# Reading an antibody interface on a HTH marR-type domain protein, one design at a time

Target, HTH marR-type domain-containing protein from Beutenbergiaceae: MTDSAAADVTAVDPRVPGLVQHDAAAVALVEEQVSVLFQRAKLLWRRAAESVHPDLQPVGYRMLNYLVRRGPTNAGVLADFLDTDRSVVSRQAKVLGGLELITVEPDPADGRGRLLRATEPACVLVERTRASMTQTLFGGSVRSTPTR

Starting antibody Fv, each chain numbered sequentially from its first residue: VH: EVQLQESGPSLVKPSQTLSLTCSVTGDTKKVYIWSWIRKFPGNKLEYMGYILRNGETGYHPSLKSRISITRDTSKNQYYLQLNSVTTEDTATYYCASNLVPVWGAGTTVTVSS VL: DIVLTQSPATLSVTPGDSVSLSCRASQSVGDRLHWYQQKSHESPRLLIKYASTLESGIPSRFSGSGSGTDFTLSINSVETEDFGMYFCQQHTGLLTTFGGGTKLEIK

Folding the sequences together gives this model.
Amino acid sequence: MTDSAAADVTAVDPRVPGLVQHDAAAVALVEEQVSVLFQRAKLLWRRAAESVHPDLQPVGYRMLNYLVRRGPTNAGVLADFLDTDRSVVSRQAKVLGGLELITVEPDPADGRGRLLRATEPACVLVERTRASMTQTLFGGSVRSTPTR
Amino acid sequence: EVQLQESGPSLVKPSQTLSLTCSVTGDTKKVYIWSWIRKFPGNKLEYMGYILRNGETGYHPSLKSRISITRDTSKNQYYLQLNSVTTEDTATYYCASNLVPVWGAGTTVTVSS
Amino acid sequence: DIVLTQSPATLSVTPGDSVSLSCRASQSVGDRLHWYQQKSHESPRLLIKYASTLESGIPSRFSGSGSGTDFTLSINSVETEDFGMYFCQQHTGLLTTFGGGTKLEIK
């Protein structure tokens, strides 16, 4: 054991408890990388919604994606997942229903409840759109040209 | 709600490319999957392939090397190309929409020299 | 790749008979199995969707049952207009498939 380096340690910066100065620089780099990822993800969600349907907003896509992944779900669970009001979910459900991307059905476990279910076209489109998003997010490759 | 109508040649020579057009009318906002299906003279149906609203295609494995499905959304049309046809490609061709399809009227194509 | 096997290939009956047509899938398709009728020179006509749901405008003598791999289309008291081809269709994936068909013909 070389004691001379340990005996001469003069200071740890106390301005950020549990974090030394060089650790603060590492944290800042991680925060910047996370911010870039969110910006990329936000753009991809918008493009994903548009590739499903031009009238579909990102919140509608997020609802649809949840229904495809988790199956039939009531509006309350969706509102909790999206961290939004039930009124937002209700309006988006009407949009999705009008596009025939979801159906509404009775909840067999709750005689007064309603479940939202993704339709077969919705399941297909969301699954394929997720595959395209995975390629764009993790690949450095050519972007798809939107089609109308 | 939607109507589909096939158009194209009724006779194609072997080794040529069969090209068909499907014209879609009505409320197309709810059409997400466009398909081609054919019926052979023995009444066997074959799902040939699809194109999705996002532009991706999928084809029956037996046709994968010679089929192409494309679309023009500004015209509400989608197209079938089948390369290198043989007499075994003689069939009635249907365009269809979505997974439980709404069917077109069908067009009969004979491949003969 | 899911194969749908329909049996029998041909079913000869007298009007008024009750009949059952079979469709067997090589692997489970859940309830994503549909039945069509096709008469000569016509496009296929949807009869039953999702195994058992009667399509609007189809006579109640048609019914469907089954789930998973074994499905049945039943016609109670066949009428002369019912003769023709019957197909099953599945769409658990993107590439849907059809059965080989059953021809319902007059005895």
């Amino acid at each position: 054991m070389t004691d001379s380096a340990a005996a001469d340690v003069t200071a740890v910066d106390p301005r950020v408890p549990g974090l030394v100065q060089h650790d603060a620089a590492a944290v800042a780099l991680v925060e910047e990388q996370v911010s870039v990822l969110f910006q990329r993800a936000k753009l991809l969600w918008r493009r994903a919604a548009e590739s499903v349907h031009p009238d579909l907003q990102p919140v509608g896509y997020r609802m649809l994606n949840y229904l495809v992944r988790r199956g039939p779900t009531n509006a309350g669970v969706l509102a909790d997942f999206l961290d939004t009001d039930r009124s937002v979910v209700s309006r988006q459900a009407k949009v999705l229903g009008g596009l025939e991307l979801i159906t509404v059905e009775p909840d067999p476990a709750d005689g007064r409840g309603r479940l939202l279910r993704a339709t077969e076209p919705a399941c297909v489109l969301v699954e394929r759109t997720r595959a395209s998003m995975t390629q764009t997010l993790f690949g450095g490759s050519v972007r798809s040209t939107p089609t109308r | 709600e939607v109507q589909l109508q096939e158009s194209g040649p009724s006779l194609v020579k072997p080794s040529q490319t069969l090209s068909l057009t499907c014209s879609v009318t009505g409320d197309t906002k709810k059409v997400y999957i466009w398909s081609w299906i054919r019926k052979f003279p023995g009444n066997k149906l074959e799902y040939m392939g699809y194109i999705l609203r996002n532009g991706e295609t999928g084809y029956h494995p037996s046709l994968k090397s010679r089929i192409s499905i494309t679309r023009d959304t500004s015209k509400n049309q989608y197209y079938l190309q089948l390369n290198s046809v043989t007499t075994e490609d003689t069939a009635t061709y249907y365009c269809a929409s979505n997974l439980v399809p709404v069917w077109g009227a069908g067009t009969t194509v004979t491949v003969s020299s | 790749d899911i194969v749908l096997t329909q049996s029998p290939a041909t079913l000869s009956v007298t009007p008024g008979d009750s009949v059952s047509l079979s469709c067997r899938a090589s692997q489970s398709v859940g309830d994503r199995l549909h039945w069509y009728q096709q008469k000569s020179h016509e496009s296929p006509r949807l009869l039953i969707k999702y195994a058992s749901t009667l399509e609007s405008g189809i006579p109640s003598r048609f019914s469907g049952s089954g789930s998973g791999t074994d499905f049945t289309l039943s016609i109670n008291s066949v009428e002369t207009e019912d003769f023709g081809m019957y197909f099953c269709q599945q769409h658990t994936g993107l590439l849907t498939t059809f059965g080989g068909g059953t021809k319902l013909e007059i005895k």

The structures here are computed, and every statement about binding is likewise a model's prediction, not a laboratory measurement.

## Design 1: VH N54Y

Problem: VH N54 sits in CDR-H2. What happens if this small polar side chain becomes a large aromatic one, through the mutation N54Y?

Solution: Predicted affinity is far lower, and the starting design remains the running best. Before the mutation, VH N54 only grazes target S51, R128 and T129. With Y54, the model settles on no reliable placement against the target, so there are no new contacts to read. A likely reason is size: the tyrosine may be too bulky for a spot where asparagine made only light contact.

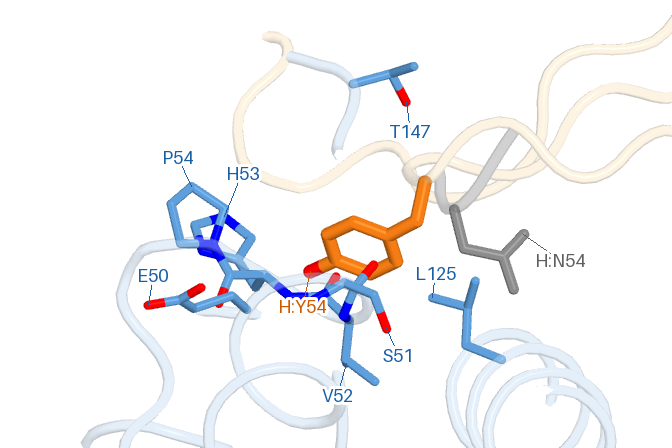
Close-up of VH N54Y laid onto the earlier design's pose, with the old side chain in gray, the new one in orange and target residues E50, S51, V52, H53, P54, L125 and T147 in blue. Only one of the repeated predictions is pictured each time, with dashes for its possible hydrogen bonds; the description keeps to bonds found in a majority of the models.

## Design 2: VH R53H / VL G93V / VL L94D

Problem: One mutation falls in CDR-H2 (VH R53H) and two are neighbours in CDR-L3 (VL G93V and L94D). What do the three do together?

Solution: This design comes out ahead in the prediction and becomes the running best, so all three mutations are carried forward. VH R53 had packed against target H53. Its replacement, VH H53, hydrogen-bonds to the backbone of target V52 and packs against target L125. VL V93 now touches target E127, where glycine had no steady contact, while VL D94 gives up leucine's packing on target V124 and R128.

The whole pose also shifts. VH K30 gains a hydrogen bond to the backbone of target G98, VH Y50 gains one to target R128, and VH K29 loses its backbone hydrogen bond to target H53. Histidine can both hydrogen-bond and pack, which may help at position 53, but the three mutations cannot be credited separately.

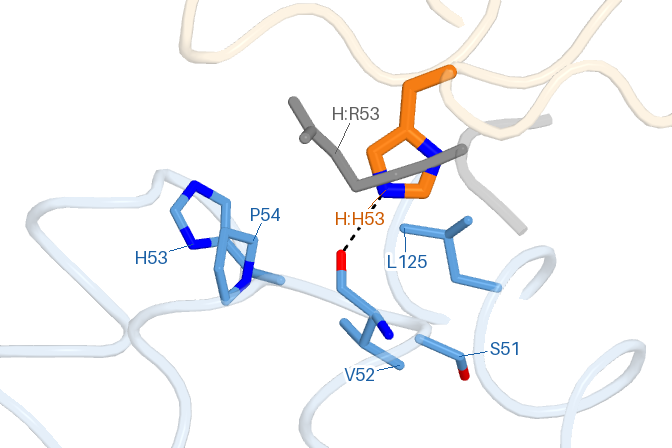
Close-up of VH R53H with target residues S51, V52, H53, P54 and L125.

## Design 3: VL Y50F

Problem: VL Y50 is in CDR-L2. The mutation Y50F keeps the aromatic ring and removes only the hydroxyl. Does that matter?

Solution: It does: the modelled interaction gets stronger, and F50 joins the running best. VL Y50 packed on target R117 and hydrogen-bonded to target E120. VL F50 loses that hydrogen bond but packs on both residues. Nearby, VL R32 gains a salt bridge with target E127, and VL H34 now packs on target E120. This is a single mutation, so the predicted gain belongs to it. The ring's packing probably matters more here than the hydroxyl's polarity.

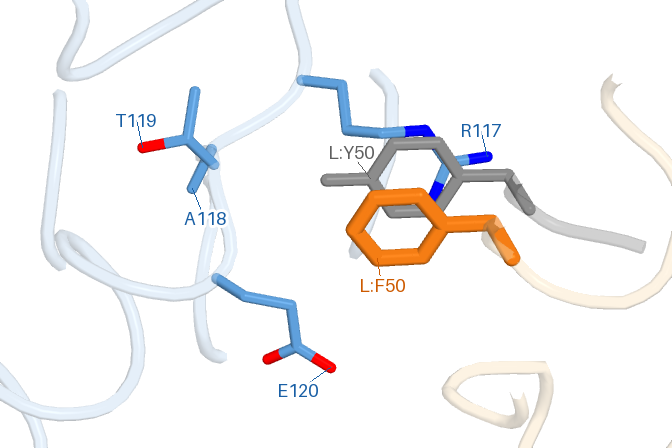
Close-up of VL Y50F with target residues R117, A118, T119 and E120.

## Design 4: VH L52Y / VH H53L / VL D31A

Problem: Two mutations are adjacent in CDR-H2 (VH L52Y and H53L), and the third, VL D31A, removes a charge from CDR-L1. How does the combination fare?

Solution: It is a much poorer predicted binder, and the running best stays in place. There, VH L52 packs on target L125, VH H53 packs on the same residue and hydrogen-bonds to the backbone of target V52, and VL D31 forms a salt bridge with target R117. The new design has no dependable predicted pose, so the fate of each contact is unknown. Alanine cannot form a salt bridge and leucine's side chain cannot hydrogen-bond, which may contribute, but the trial doesn't say which mutation does the damage.

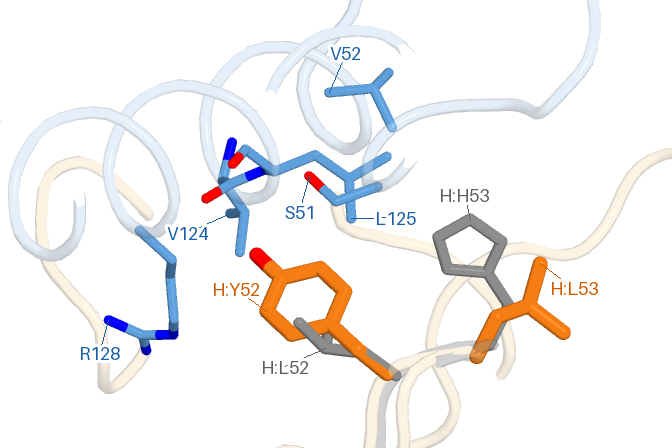
Close-up of VH L52Y and H53L laid onto the earlier design's pose, with target residues S51, V52, V124, L125 and R128.

## Design 5: VH Y50F / VL F50L / VL V93T

Problem: Both chains have a residue 50. Here the one in CDR-H2 changes by VH Y50F and the one in CDR-L2 by VL F50L, along with VL V93T in CDR-L3. What is the net result?

Solution: The predicted effect is close to neutral, and the running best is kept. VH Y50 hydrogen-bonded to target R128, whereas VH F50 packs on it. VL L50 still packs on target R117 but no longer on E120, and VL T93 loses valine's contact with target E127. VL R32 also loses its salt bridge with target E127 and ends up near the like-charged target R117. These look mostly like losses, so the contacts do not explain why the prediction holds level.

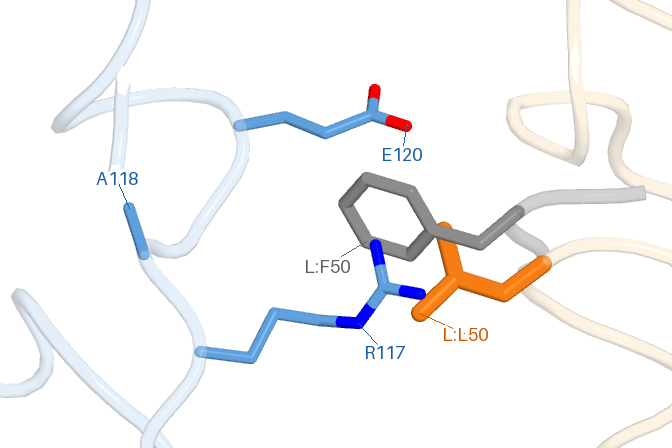
Close-up of VL F50L with target residues R117, A118 and E120.

## Design 6: VL R32K / VL H91N / VL V93P

Problem: All three mutations are in the light chain: R32K in CDR-L1, and H91N and V93P in CDR-L3. Can the site absorb them?

Solution: Predicted affinity is about the same, so none is carried forward. VL R32 bridged target E120 and E127 and packed on C123, while VL K32 keeps only the salt bridge with E120. VL N91 still packs on target E120, as histidine did, and adds a hydrogen bond to it. VL P93 keeps valine's contact with target E127. The new hydrogen bond may offset what lysine gives up.

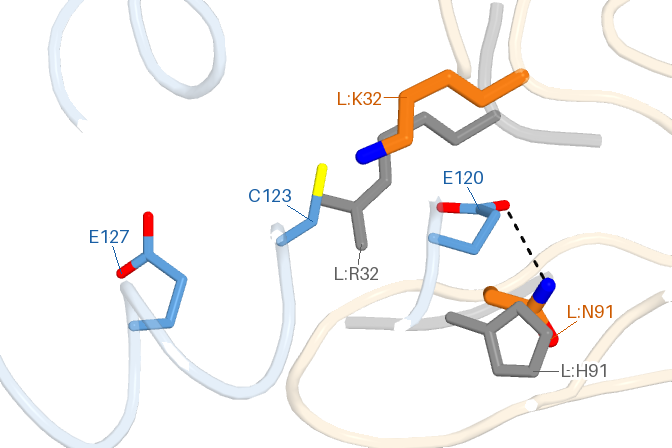
Close-up of VL R32K and H91N with target residues E120, C123 and E127.

## Design 7: VL R32K

Problem: Now R32K stands alone in CDR-L1. Both side chains are positively charged, so is one as good as the other?

Solution: No; alone, this mutation comes out behind in the prediction, and R32 stays in the running best. VL K32 still packs on target C123 but loses both salt bridges, to E120 and E127. VL F50 picks up a contact with target T119, which does not appear to compensate. Arginine's larger charged group is probably better suited to serving two acidic residues at once.

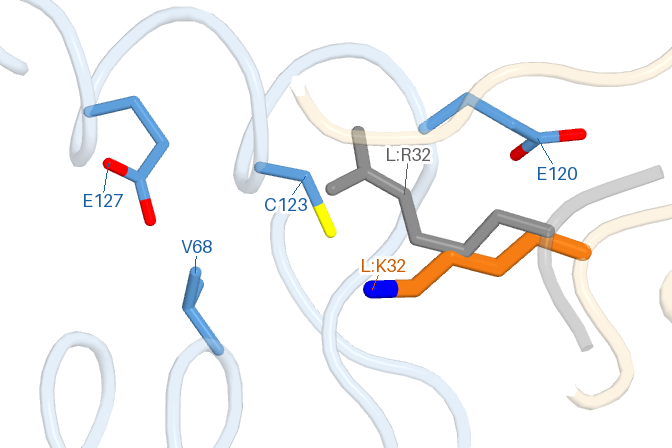
Close-up of VL R32K with target residues V68, E120, C123 and E127.

## Design 8: VH E56W / VH P101G / VL H91N

Problem: VH E56W swaps an acid for a large aromatic in CDR-H2, VH P101G changes CDR-H3, and VL H91N changes CDR-L3. What does this mixture do?

Solution: It is a better predicted binder and becomes the running best, with all three mutations carried forward. VH E56 barely met target R128, while VH W56 packs on target S51, R128 and S132. VH N54 gains a hydrogen bond to the backbone of target S51. VH residue 101 has no steady target contact before or after.

There are costs too. VL N91 only grazes target E120, V124 and E127, and VL R32 loses its salt bridge with E120. Tryptophan's broad surface is a plausible source of the predicted gain, though the trial does not isolate it.

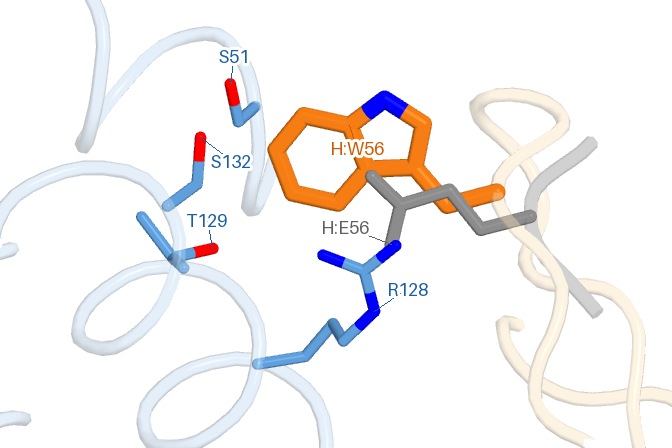
Close-up of VH E56W with target residues S51, R128, T129 and S132.

## Design 9: VH Y50W / VH W56F / VH L99M

Problem: Three heavy-chain mutations come together: Y50W and W56F in CDR-H2, and L99M in CDR-H3. All keep broadly hydrophobic side chains. Is that enough?

Solution: The modelled interaction gets far weaker, and the running best is unchanged. VH W50 and M99 each gain packing on target R128, and M99 keeps leucine's contact with V124. But VH F56 touches only target S132, having lost S51 and R128. As the pose shifts, VH K30, H53 and N54 lose their hydrogen bonds to the backbone of target G98, V52 and S51. Phenylalanine's smaller surface may be part of the problem, but the three mutations cannot be separated.

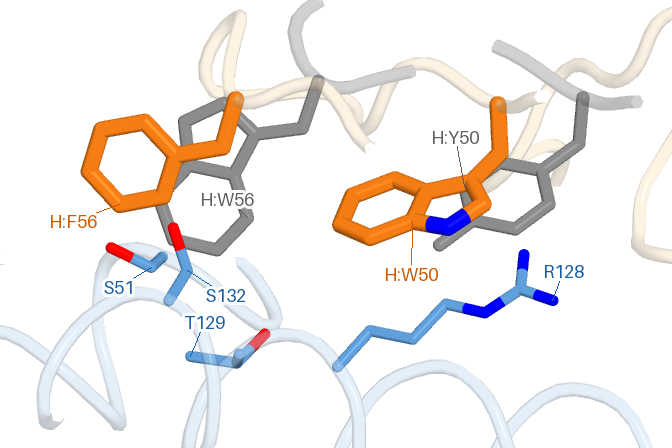
Close-up of VH Y50W and W56F with target residues S51, R128, T129 and S132.

## Design 10: VH Y50R / VH L52M / VL F50L

Problem: CDR-H2 takes Y50R and L52M, while VL F50L returns in CDR-L2 with new partners. Where does the balance fall?

Solution: Roughly level: predicted affinity hardly moves, and the running best stands. VH R50 makes only light contact, as tyrosine did, and VH M52 keeps leucine's packing on target L125 and R128. VL L50 holds on to target R117 but loses T119, E120 and C123. In the shifted pose, VH H53 packs on target V52 and L125, and VL R32 regains a salt bridge with E120. These gains may balance leucine's smaller reach.

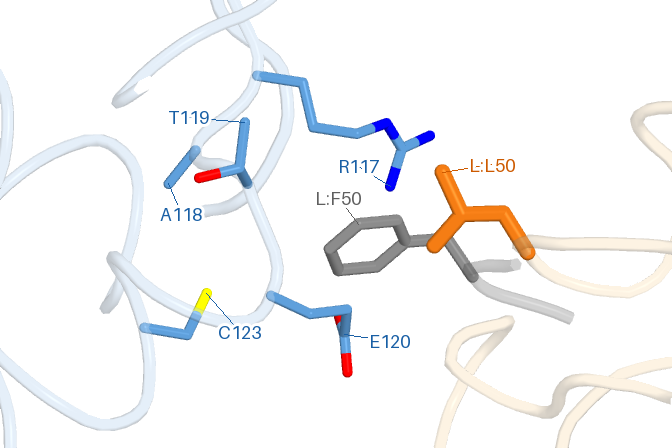
Close-up of VL F50L with target residues R117, A118, T119, E120 and C123.

## Design 11: VL T92E

Problem: VL T92 lies in CDR-L3. What does a negative charge do there, through T92E?

Solution: Very little: the predicted effect is near zero, and T92 remains in the running best. Threonine barely brushed target E127, and VL E92 sits close to that same acidic residue. Like charges should repel, so a penalty might be expected, and the contacts do not show why none appears.

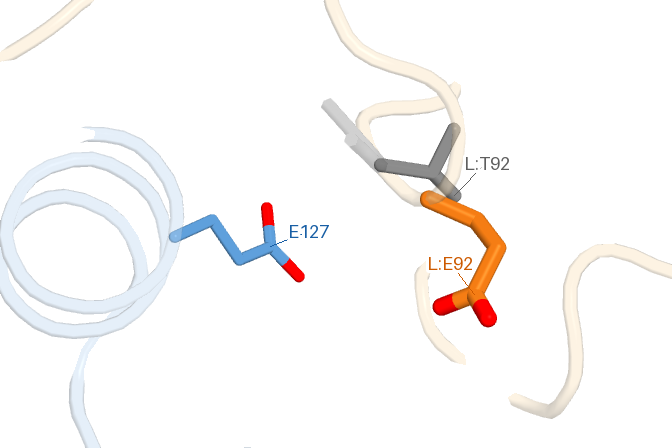
Close-up of VL T92E with target residue E127.

## Design 12: VH Y32H / VL R32Y / VL N91L

Problem: Residue 32 changes in both chains, by VH Y32H in CDR-H1 and VL R32Y in CDR-L1, and VL N91L alters CDR-L3. Can the interface adapt?

Solution: Not in this model: predicted affinity is far lower, and the running best holds. VH H32 keeps the hydrogen bond to the backbone of target L99 and the packing on L101 and L125, trading target H53 for P121. VL Y32 still packs on target C123 but loses the salt bridge with E127, and VL L91 packs on E120. VH K30 also loses its hydrogen bond to the backbone of target G98. The uncharged tyrosine cannot replace arginine's salt bridge, a probable but unisolated cost.

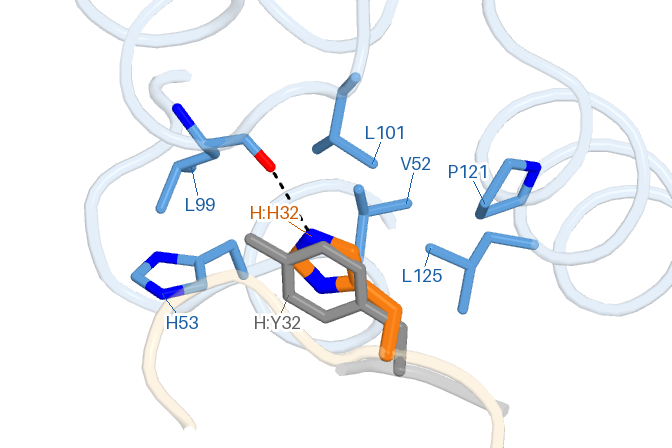
Close-up of VH Y32H with target residues V52, H53, L99, L101, P121 and L125.

## Design 13: VH K30R / VH T57S / VL F50M

Problem: The mutations are conservative in character: K30R in CDR-H1, T57S in CDR-H2 and VL F50M in CDR-L2. Do they pass unnoticed?

Solution: They do not; this design is a poorer predicted binder, and the running best stays. VH R30 keeps the hydrogen bond to the backbone of target G98 and packs on L99 and E100, but loses lysine's salt bridge with E100. VH S57 drops a light contact with target R128. VL M50 only skims target R117 and E120, where phenylalanine also packed on T119 and C123. Losing the aromatic ring may matter, but the blame is shared.

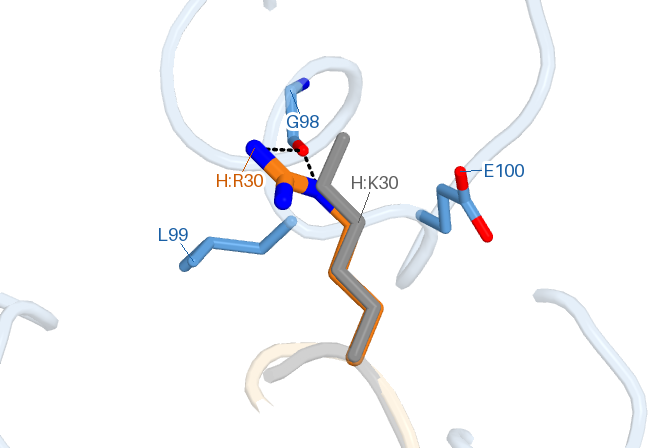
Close-up of VH K30R with target residues G98, L99 and E100.

## Design 14: VH N98Q / VL D31E / VL V93G

Problem: N98Q in CDR-H3 and VL D31E in CDR-L1 each lengthen a side chain while keeping its character, and VL V93G trims CDR-L3. Is chemical type all that counts?

Solution: Apparently not, since the design falls behind in the prediction and the running best is kept. Yet VH Q98 packs on target P121 just as asparagine did, and VL E31 keeps the salt bridge with target R117. VL G93 grazes target E127 and R128, where valine had no steady contact. The listed contacts therefore leave the predicted loss unexplained.

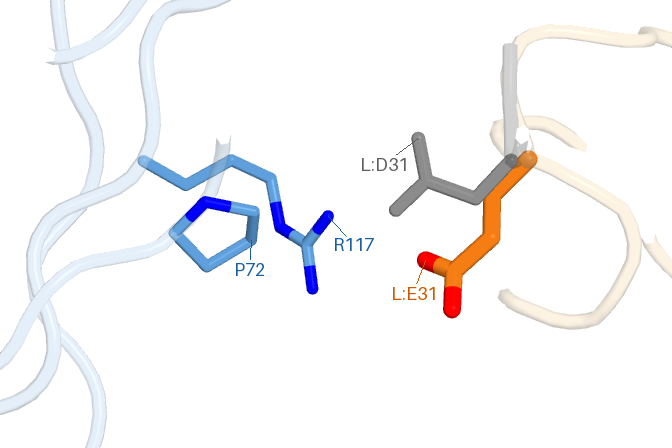
Close-up of VL D31E with target residues P72 and R117.

## The best design

The overall best is the running best set by design 8, predicted to bind far better than the start. It carries VH R53H, E56W and P101G, and VL Y50F, H91N, G93V and L94D.

Final design: VH: EVQLQESGPSLVKPSQTLSLTCSVTGDTKKVYIWSWIRKFPGNKLEYMGYILHNGWTGYHPSLKSRISITRDTSKNQYYLQLNSVTTEDTATYYCASNLVGVWGAGTTVTVSS VL: DIVLTQSPATLSVTPGDSVSLSCRASQSVGDRLHWYQQKSHESPRLLIKFASTLESGIPSRFSGSGSGTDFTLSINSVETEDFGMYFCQQNTVDLTTFGGGTKLEIK

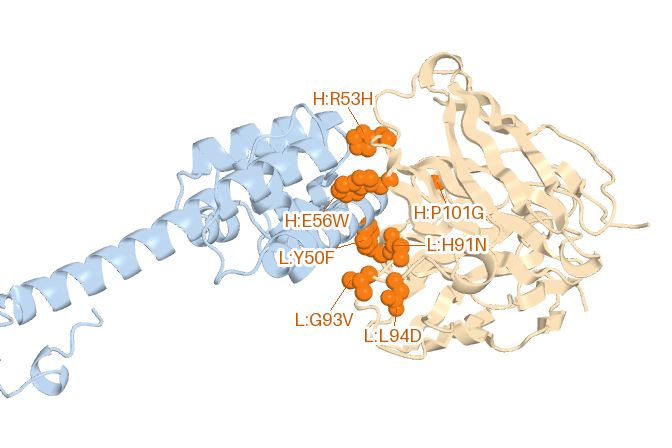
The whole final complex, with the target in pale blue, the binder in pale orange and the side chains that differ from the start shown as orange spheres.

## What this target wants from a binder

The predictions favor a heavy chain that combines packing with hydrogen bonds to the target's backbone. At VH 56, a broad aromatic suits target S51, R128 and S132: tryptophan arrived with a predicted gain and phenylalanine with a large loss, both in company. VH 54 should stay small and polar, since tyrosine alone was strongly unfavorable. VH H53 and K30 supply polar contacts worth keeping, and VH L52 packs on target L125 and R128. Methionine was tolerated at VH 52 in a mixed design, while tyrosine appeared in one that failed in the model.

On the light chain, the predictions favor phenylalanine at position 50, against target R117, T119, E120 and C123. It beat tyrosine directly; leucine held level in two mixtures, and methionine was in a weaker one. Position 32 favors arginine beside acidic target E120 and E127. Lysine alone was worse, though level with two companions. An acid at VL 31 can pair with target R117, and aspartate is the safer choice on this evidence.

What to avoid is bulk at VH 54 and the loss of arginine's charge pairing at VL 32. More cautiously, avoid giving up the wide aromatic at VH 56. Similar chemistry is no guarantee, and contacts alone do not account for every prediction.